Swapping side chains on a minibinder against a Cyanobium response regulator

The target is a response regulator from an unclassified Cyanobium, possibly just one domain of it.

Target sequence: MSGHQKHLSVAVVDDDPRIRELLALELADLGSTATVYASAEELLVDPQCPGFDLLLLDLVLPGIDGFKALQRLRAKGHQGQIVIISANWNLGRSQQLIAAGANDYIVKTSLLEQLPELLANLLPGLKPCPGQERALQSA

Starting binder: DYEEFYRDMKEQFIKAAERAVEAMSKKPAKDAEKALRELKDDFRRFYKAFEESKEELENGEEPSEEVIKDMTLALLYLKRFIRKLAQ

Here is the predicted structure of the unmutated complex.
Amino acid sequence: MSGHQKHLSVAVVDDDPRIRELLALELADLGSTATVYASAEELLVDPQCPGFDLLLLDLVLPGIDGFKALQRLRAKGHQGQIVIISANWNLGRSQQLIAAGANDYIVKTSLLEQLPELLANLLPGLKPCPGQERALQSA
Amino acid sequence: DYEEFYRDMKEQFIKAAERAVEAMSKKPAKDAEKALRELKDDFRRFYKAFEESKEELENGEEPSEEVIKDMTLALLYLKRFIRKLAQ
Repeated sequence: MSGHQKHLSVAVVDDDPRIRELLALELADLGSTATVYASAEELLVDPQCPGFDLLLLDLVLPGIDGFKALQRLRAKGHQGQIVIISANWNLGRSQQLIAAGANDYIVKTSLLEQLPELLANLLPGLKPCPGQERALQSA
Repeated sequence: DYEEFYRDMKEQFIKAAERAVEAMSKKPAKDAEKALRELKDDFRRFYKAFEESKEELENGEEPSEEVIKDMTLALLYLKRFIRKLAQ
């Protein structure tokens, strides 16, 4: 019994093509549709942007960084979930990111464990299959 | 706060290695051999980045962005590989 939600649309913004490929594969395995962007600029001008259920937004990006992109998305009224992802060495910014409107801040190395629950929690009303729970291995 | 980051990456790598060994033990020998070759590449990638970050710390430097990206990517590939093995 997989908890996949095949109707979720996810944007992944990361300047590393290897990360984009990996996350797209992982999201597909979980039943979600991933659209990948190499930059925040590409995401911000895409007419598809308001329709994403979830944005996985890298904090460190060339050009418009993830914090600035978050601010612009929220200033434009983006209603979807925005999760900032990071290699983790700027943990002092998590409170600033939440205050700016991020729904969560996740270290990339923990992202694969957290994705199933994150996706399952986004569509509680229409998903017919319960989300596949991560093993409850906290820490 | 590099020591906390370094310790966390090392712990995650060790836990991932243990889970990979357990997952391979449940596979037919043919699949385990293929899995071992892919796993070896992931471990090498992680070790290279890990040693580079350790050298930078010993020289009083912060790990470079590239080293952090490489370590992160290697660990993510390893974790995904382990998950696929367990299916």

Nothing here has been measured: the structures and all changes in binding are computed predictions.

The first round is p.Tyr77Trp + p.Arg80His. On the binder's third helix, Tyr77 rests against target Leu22, while Arg80 touches Leu25 and forms salt bridges with Glu26 and Asp29. With both swaps in place, predicted binding rises. Trp77 spreads over target Arg18, Glu21, Leu22 and Leu25 and hydrogen-bonds to the Arg18 backbone. His80 covers the same leucines and hydrogen-bonds to Glu26. Burying this greasy patch probably outweighs the lost salt bridges. This design becomes the parent, the one that further swaps build on and are compared with.

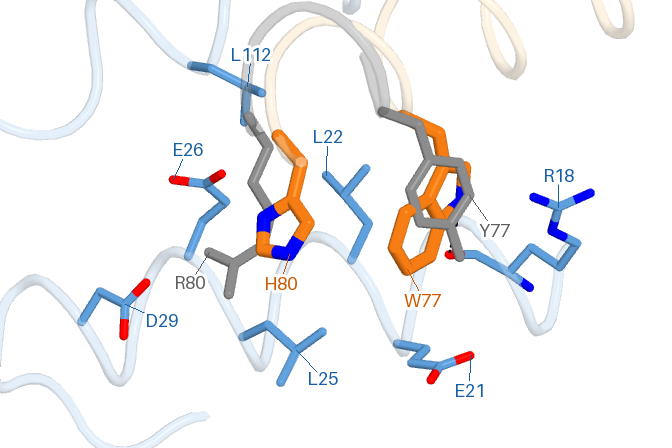
The swaps p.Tyr77Trp + p.Arg80His, old side chains gray and new ones orange, with target residues including Arg18, Leu22, Leu25 and Glu26 in blue. Throughout, dashed lines are the polar contacts of just the one model drawn; the discussion ignores those that don't recur across predictions.

Next comes p.Asp1Ser + p.Tyr2Gly + p.Met9Leu, at the binder's N-terminal end. Asp1 grazes target Trp89, Tyr2 has no lasting partner, and Met9 leans on Thr109. The modelled complex seems more loosely bound. Leu9 still meets Thr109, and Ser1 and Gly2 make no stable contact, so the interface explains little. Glycine may fray the first helix.

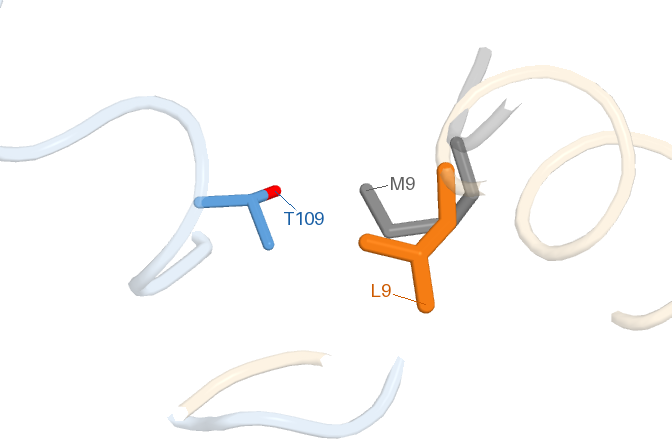
The p.Met9Leu swap beside target Thr109.

In p.Leu76Trp + p.Lys79His, both sites lie on the third helix. Leu76 sits among target Leu22, Lys108 and Leu112, and Lys79 pairs with Glu113 and hydrogen-bonds to the Thr109 backbone. This binder is predicted to underperform the parent badly. Trp76 reaches further, to target Ile19, Leu23 and Leu111, but His79 only touches Leu112, and binder Trp77 loses its hydrogen bond. Crowding by the indole, the missing charge pair, or both could be responsible.

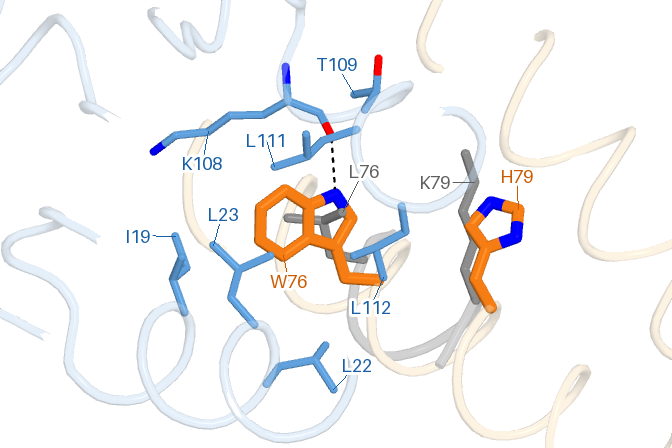
The swaps p.Leu76Trp + p.Lys79His near target Ile19, Leu22, Lys108 and Leu112.

The following round, p.Tyr2Phe + p.Trp77Tyr, changes the unengaged Tyr2 and the tryptophan spanning target Arg18 to Leu25. The takeaway is that computed binding deteriorates. Phe2 picks up target Trp89, but Tyr77 reaches only Arg18 and Leu22 and lacks the backbone hydrogen bond. Binder Lys69 also lets go of target Asp15. The smaller ring seems to cover too little.

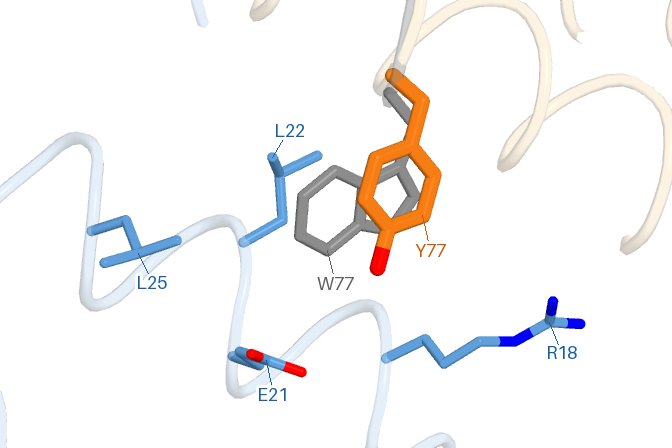
The p.Trp77Tyr swap facing target Arg18, Glu21, Leu22 and Leu25.

With p.Phe43Ala + p.Ile68Val + p.Trp77Arg, the same tryptophan changes along with Ile68, which touches target Ala87, and Phe43, a second-helix residue with no regular target contact. Predicted binding falls. Val68 keeps Ala87, whereas Arg77 holds only Leu22. A flexible, charged chain is probably a poor substitute for a broad ring, though Ala43 might also weaken the binder's fold.

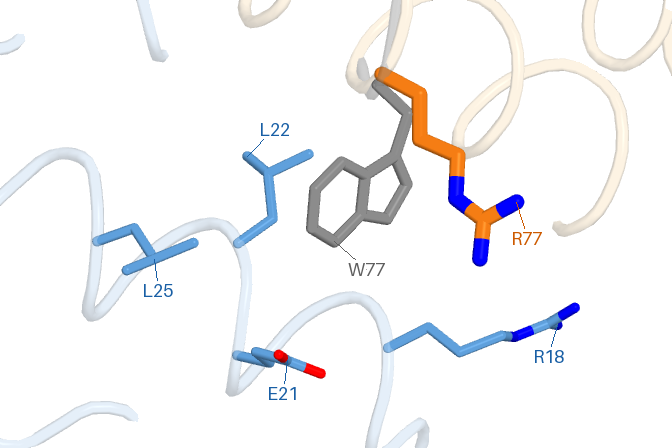
The p.Trp77Arg swap opposite target Arg18, Glu21, Leu22 and Leu25.

The single swap p.Asp41Gly alters a second-helix residue that does not engage the target. The modelled complex seems about as tightly bound as before. Gly41 finds no partner either, consistent with a site outside the interface, and the parent stays.

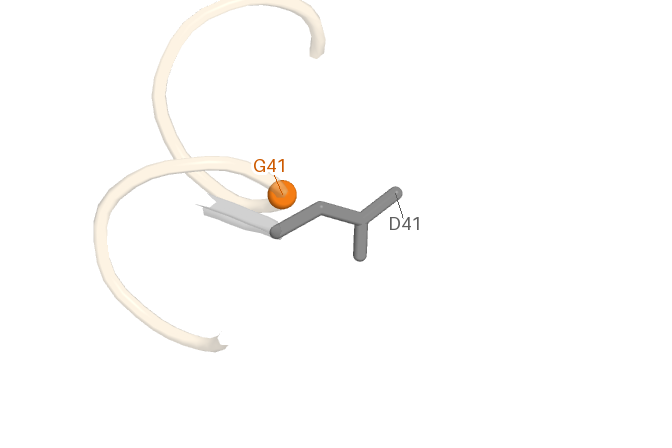
The p.Asp41Gly swap, with no target residue near enough to draw.

Then p.Trp77Gln replaces only the ring lying across target Arg18, Glu21, Leu22 and Leu25. This binder underperforms the parent in the prediction. Gln77 just brushes Arg18 and Leu22, and binder Leu76 loses Leu22 as well. Because the swap stands alone, it shows that the tryptophan matters, probably both for its own surface and for seating its neighbor.

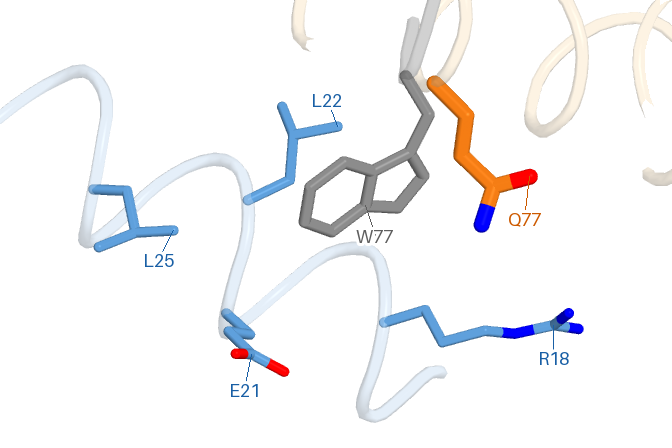
The p.Trp77Gln swap near target Arg18, Glu21, Leu22 and Leu25.

In p.Trp77Val + p.Arg83Ser, that ring goes together with Arg83, which forms salt bridges to target Glu26 and Asp29. Here, expected binding deteriorates sharply. Val77 hardly reaches Arg18 or Leu22, Ser83 has no partner, and binder Leu76 trades target Leu22 for Thr109. Being hydrophobic is apparently not enough at 77, and the lost charge pairs likely add to the cost.

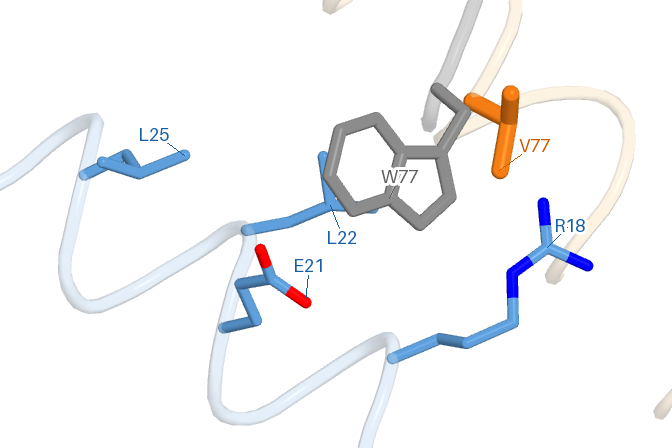
The p.Trp77Val swap across from target Arg18, Glu21, Leu22 and Leu25.

The round p.Lys69Arg + p.Thr72Asp + p.Leu76Gln runs along the third helix. Lys69 pairs with target Asp15 and touches Asp16, Thr72 meets Ala87, Lys108 and Thr109, and Leu76 lies against Leu22, Lys108 and Leu112. With these in place, predicted binding falls steeply. The binder's placement is too uncertain to read contacts from. Burying a charge at 72 and an amide at 76 would plausibly be costly.

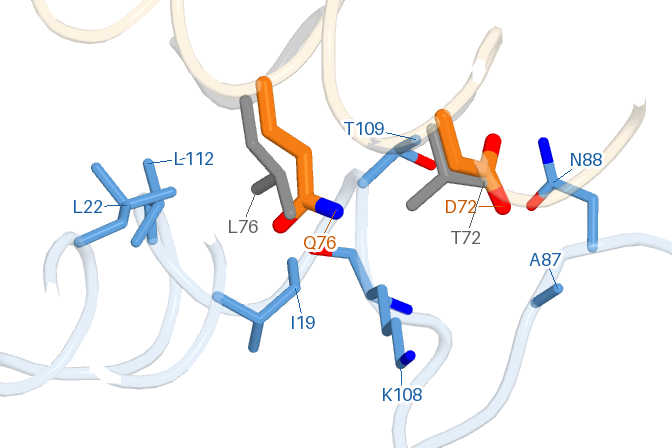
The swaps p.Thr72Asp + p.Leu76Gln with target Leu22, Ala87, Lys108, Thr109 and Leu112.

Next is p.Tyr2Phe + p.Ile68Ala + p.Lys79Glu. Tyr2 has no fixed partner, Ile68 touches target Ala87, and Lys79 holds Glu113 and the Thr109 backbone. The computed complex seems much more loosely bound. Phe2 stays unengaged, Ala68 meets target Trp89, and Glu79 only skims Leu112. Putting an acid near target Glu113 likely turns attraction into repulsion, though the swaps cannot be separated.

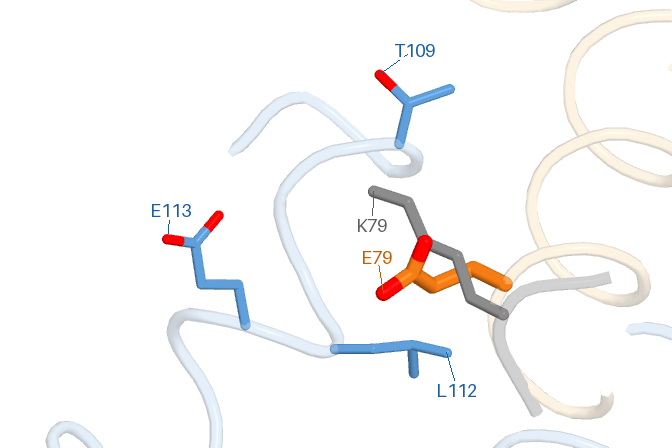
The p.Lys79Glu swap near target Thr109, Leu112 and Glu113.

On its own, p.Lys79Tyr changes that same partner of target Glu113 and Thr109. The binder is predicted to underperform the parent. Tyr79 lightly touches Thr109 and Leu112, with neither the salt bridge nor the hydrogen bond. Taken with histidine and glutamate, this suggests the site needs lysine's reach and positive charge.

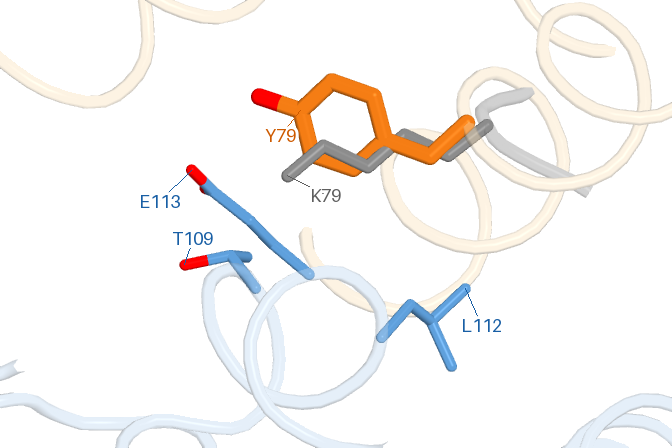
The p.Lys79Tyr swap beside target Thr109, Leu112 and Glu113.

The swap p.His80Thr removes a ring that covers target Leu22 and Leu25 and hydrogen-bonds to Glu26. The upshot is that modelled binding deteriorates greatly. Thr80 still bonds to Glu26 but leaves both leucines, and binder Trp77 loses its backbone hydrogen bond. Histidine's value therefore seems to lie largely in packing.

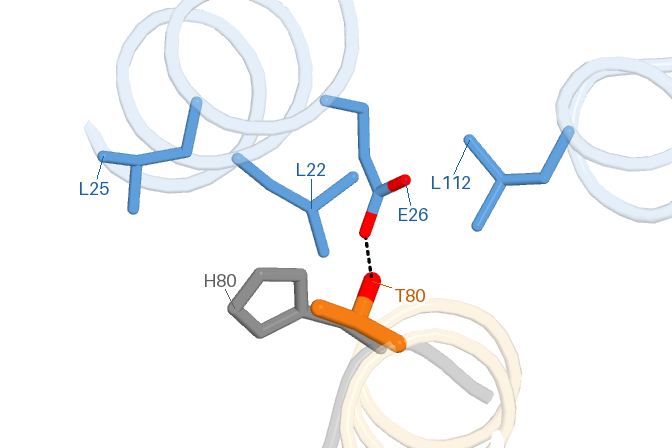
The p.His80Thr swap with target Leu22, Leu25 and Glu26.

In p.Gln12Phe + p.Ile68Glu, first-helix Gln12 starts out grazing target Thr109 and Ser110, and Ile68 rests on Ala87. With the pair in place, predicted binding drops a long way. Phe12 finds no partner, and Glu68 hydrogen-bonds to target Asn88. Meanwhile binder Phe5 and Met9 lose target Trp89 and Thr109, so the first helix may have been dislodged.

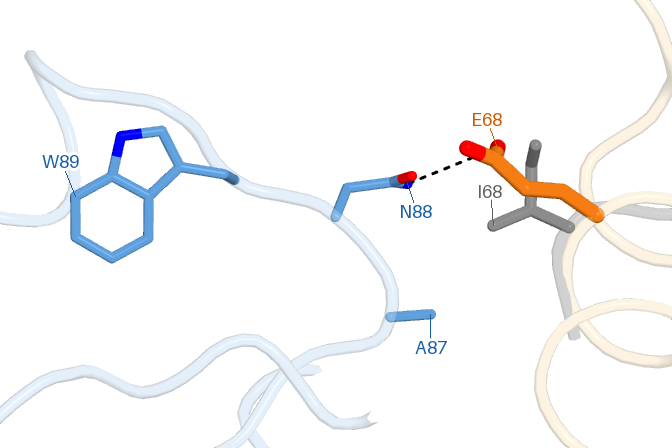
The p.Ile68Glu swap near target Ala87, Asn88 and Trp89.

Then comes p.Tyr2Gln + p.Leu76Gln, changing the unengaged Tyr2 and the leucine among target Leu22, Lys108 and Leu112. The modelled complex seems far more loosely bound. Gln2 makes no lasting contact. Gln76 gains a hydrogen bond to the target's Lys108 backbone but gives up Leu112, and binder Thr72 loses Lys108. A polar group in this largely hydrophobic site is the likelier cause.

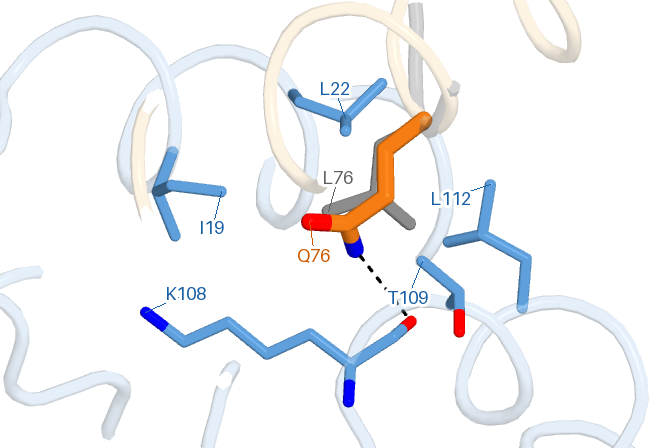
The p.Leu76Gln swap among target Leu22, Lys108 and Leu112.

The swap p.Leu73Val shortens a third-helix side chain lying against target Arg18 and Ile19. This binder is predicted to outbind the parent, and takes its place. Val73 touches the same residues, so the contacts do not explain the gain. Perhaps the compact, branched side chain fits more snugly.

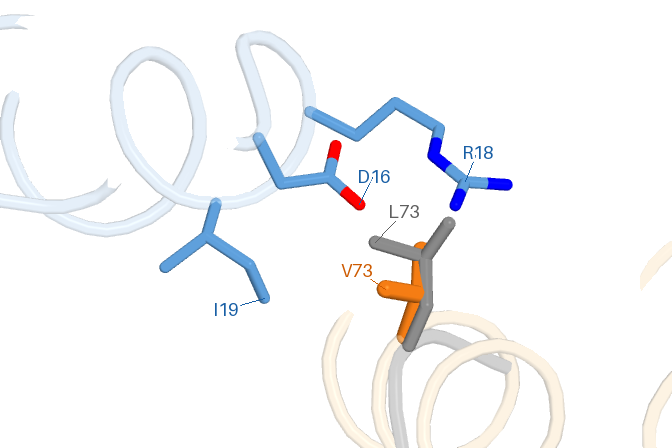
The p.Leu73Val swap near target Asp16, Arg18 and Ile19.

In p.Val73Ala + p.Leu75Tyr + p.Arg83Gln, the old residues meet target Arg18 and Ile19, Thr109, and the acids Glu26 and Asp29, respectively. The takeaway is a large decline in computed binding. Ala73 loses Ile19, Tyr75 keeps Thr109, and Gln83 only brushes Glu26, while binder Thr72 slips off Thr109. Trimming 73 too far and uncharging 83 may both contribute.

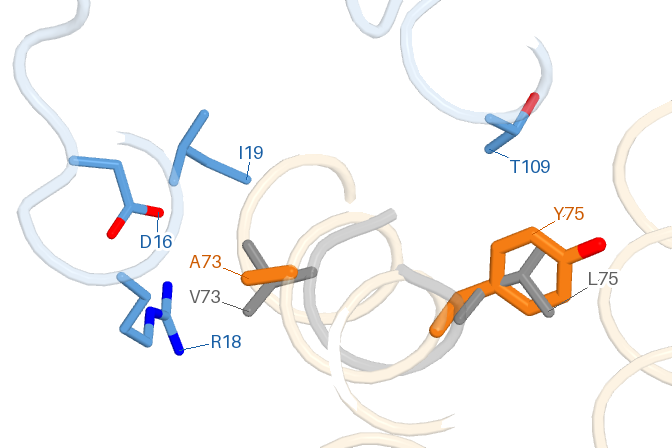
The swaps p.Val73Ala + p.Leu75Tyr beside target Arg18, Ile19 and Thr109.

The round p.Phe5His + p.Glu65Ile changes Phe5, which lies against target Trp89, and third-helix Glu65, which grazes Val60. With these in place, predicted binding falls. His5 still meets Trp89, and Ile65 has no regular partner. The contacts change little, though a smaller, more polar ring may suit the tryptophan less well.

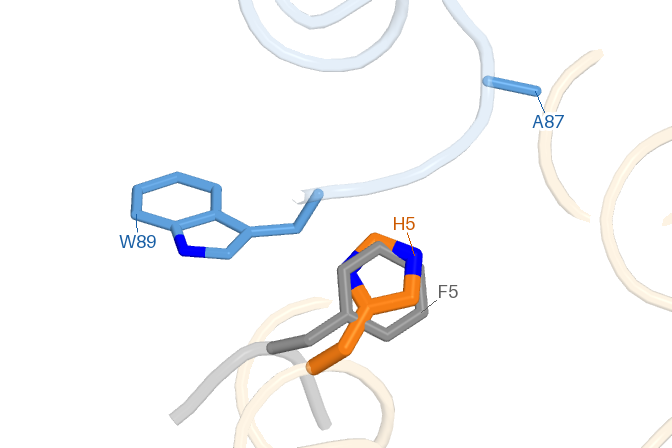
The p.Phe5His swap near target Ala87 and Trp89.

Next, p.Lys69Met + p.Thr72Ile + p.Lys84Arg alters three third-helix sites. Lys69 pairs with target Asp15 and touches Asp16, Thr72 meets Ala87, Lys108 and Thr109, and Lys84 pairs with Asp29. The modelled complex seems more tightly bound, and all three swaps are kept. Met69 gives up the salt bridge and skims target Asp16, Arg18, Ile19, Ala87 and Lys108. Ile72 rests on Ala87 and Thr109, and Arg84 preserves the Asp29 pairing. Extra nonpolar surface may help, but no one swap can be credited.

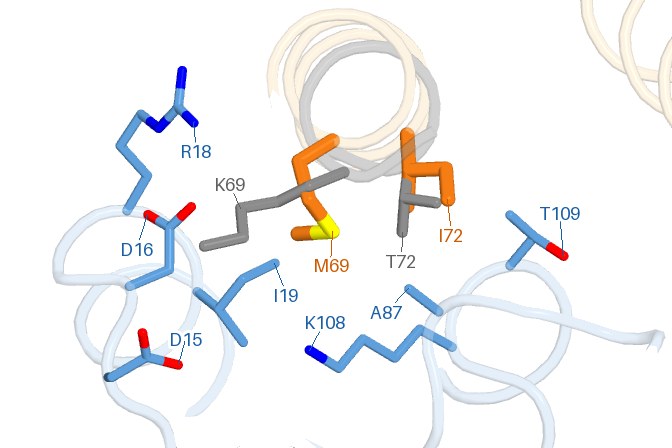
The swaps p.Lys69Met + p.Thr72Ile near target Asp15, Ile19, Ala87, Lys108 and Thr109.

That design is the best of the run, with a confidently modelled interface and predicted binding far better than the start's. It carries p.Lys69Met + p.Thr72Ile + p.Leu73Val + p.Tyr77Trp + p.Arg80His + p.Lys84Arg.

Final binder: DYEEFYRDMKEQFIKAAERAVEAMSKKPAKDAEKALRELKDDFRRFYKAFEESKEELENGEEPSEEVIMDMIVALLWLKHFIRRLAQ

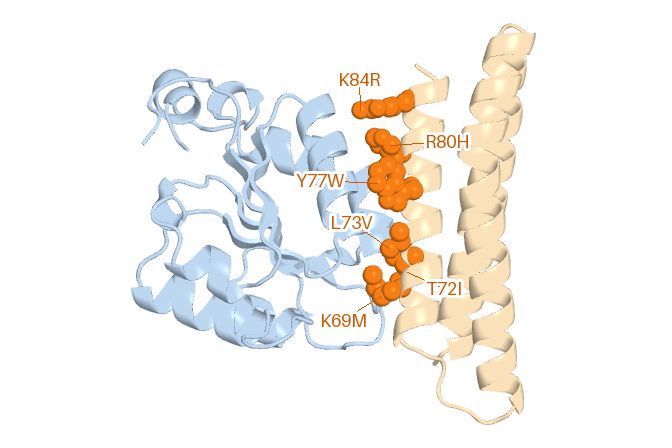
The whole final complex, with the target pale blue, the binder pale orange and the side chains changed from the start as orange spheres.

Against this target, the predictions favor a third helix with a mostly hydrophobic face and charged edges. At its center, they favor leucine at binder position 76 against target Leu22 and Leu112, tryptophan at 77 spanning Arg18 to Leu25, and histidine at 80, covering Leu22 and Leu25 while bonding to Glu26. Valine suits 73, against target Ile19. Met69 and Ile72 fit too, though they were only tried as part of a group.

Around that core, the favored design keeps binder Lys79 for target Glu113 and the Thr109 backbone, Arg83 and Arg84 for the acidic patch at Glu26 and Asp29, and Asp70 for Arg18. The first helix adds aromatics at 2 and 5 against target Trp89, and Met9 against Thr109. The predictions argue against shrinking 77 or 80 and against removing the positive charge at 79. Less directly, they discourage glutamine or a bulky ring at 76, acids at 68 or 72, and a neutral residue at 83. A new hydrogen bond is not expected to make up for lost packing.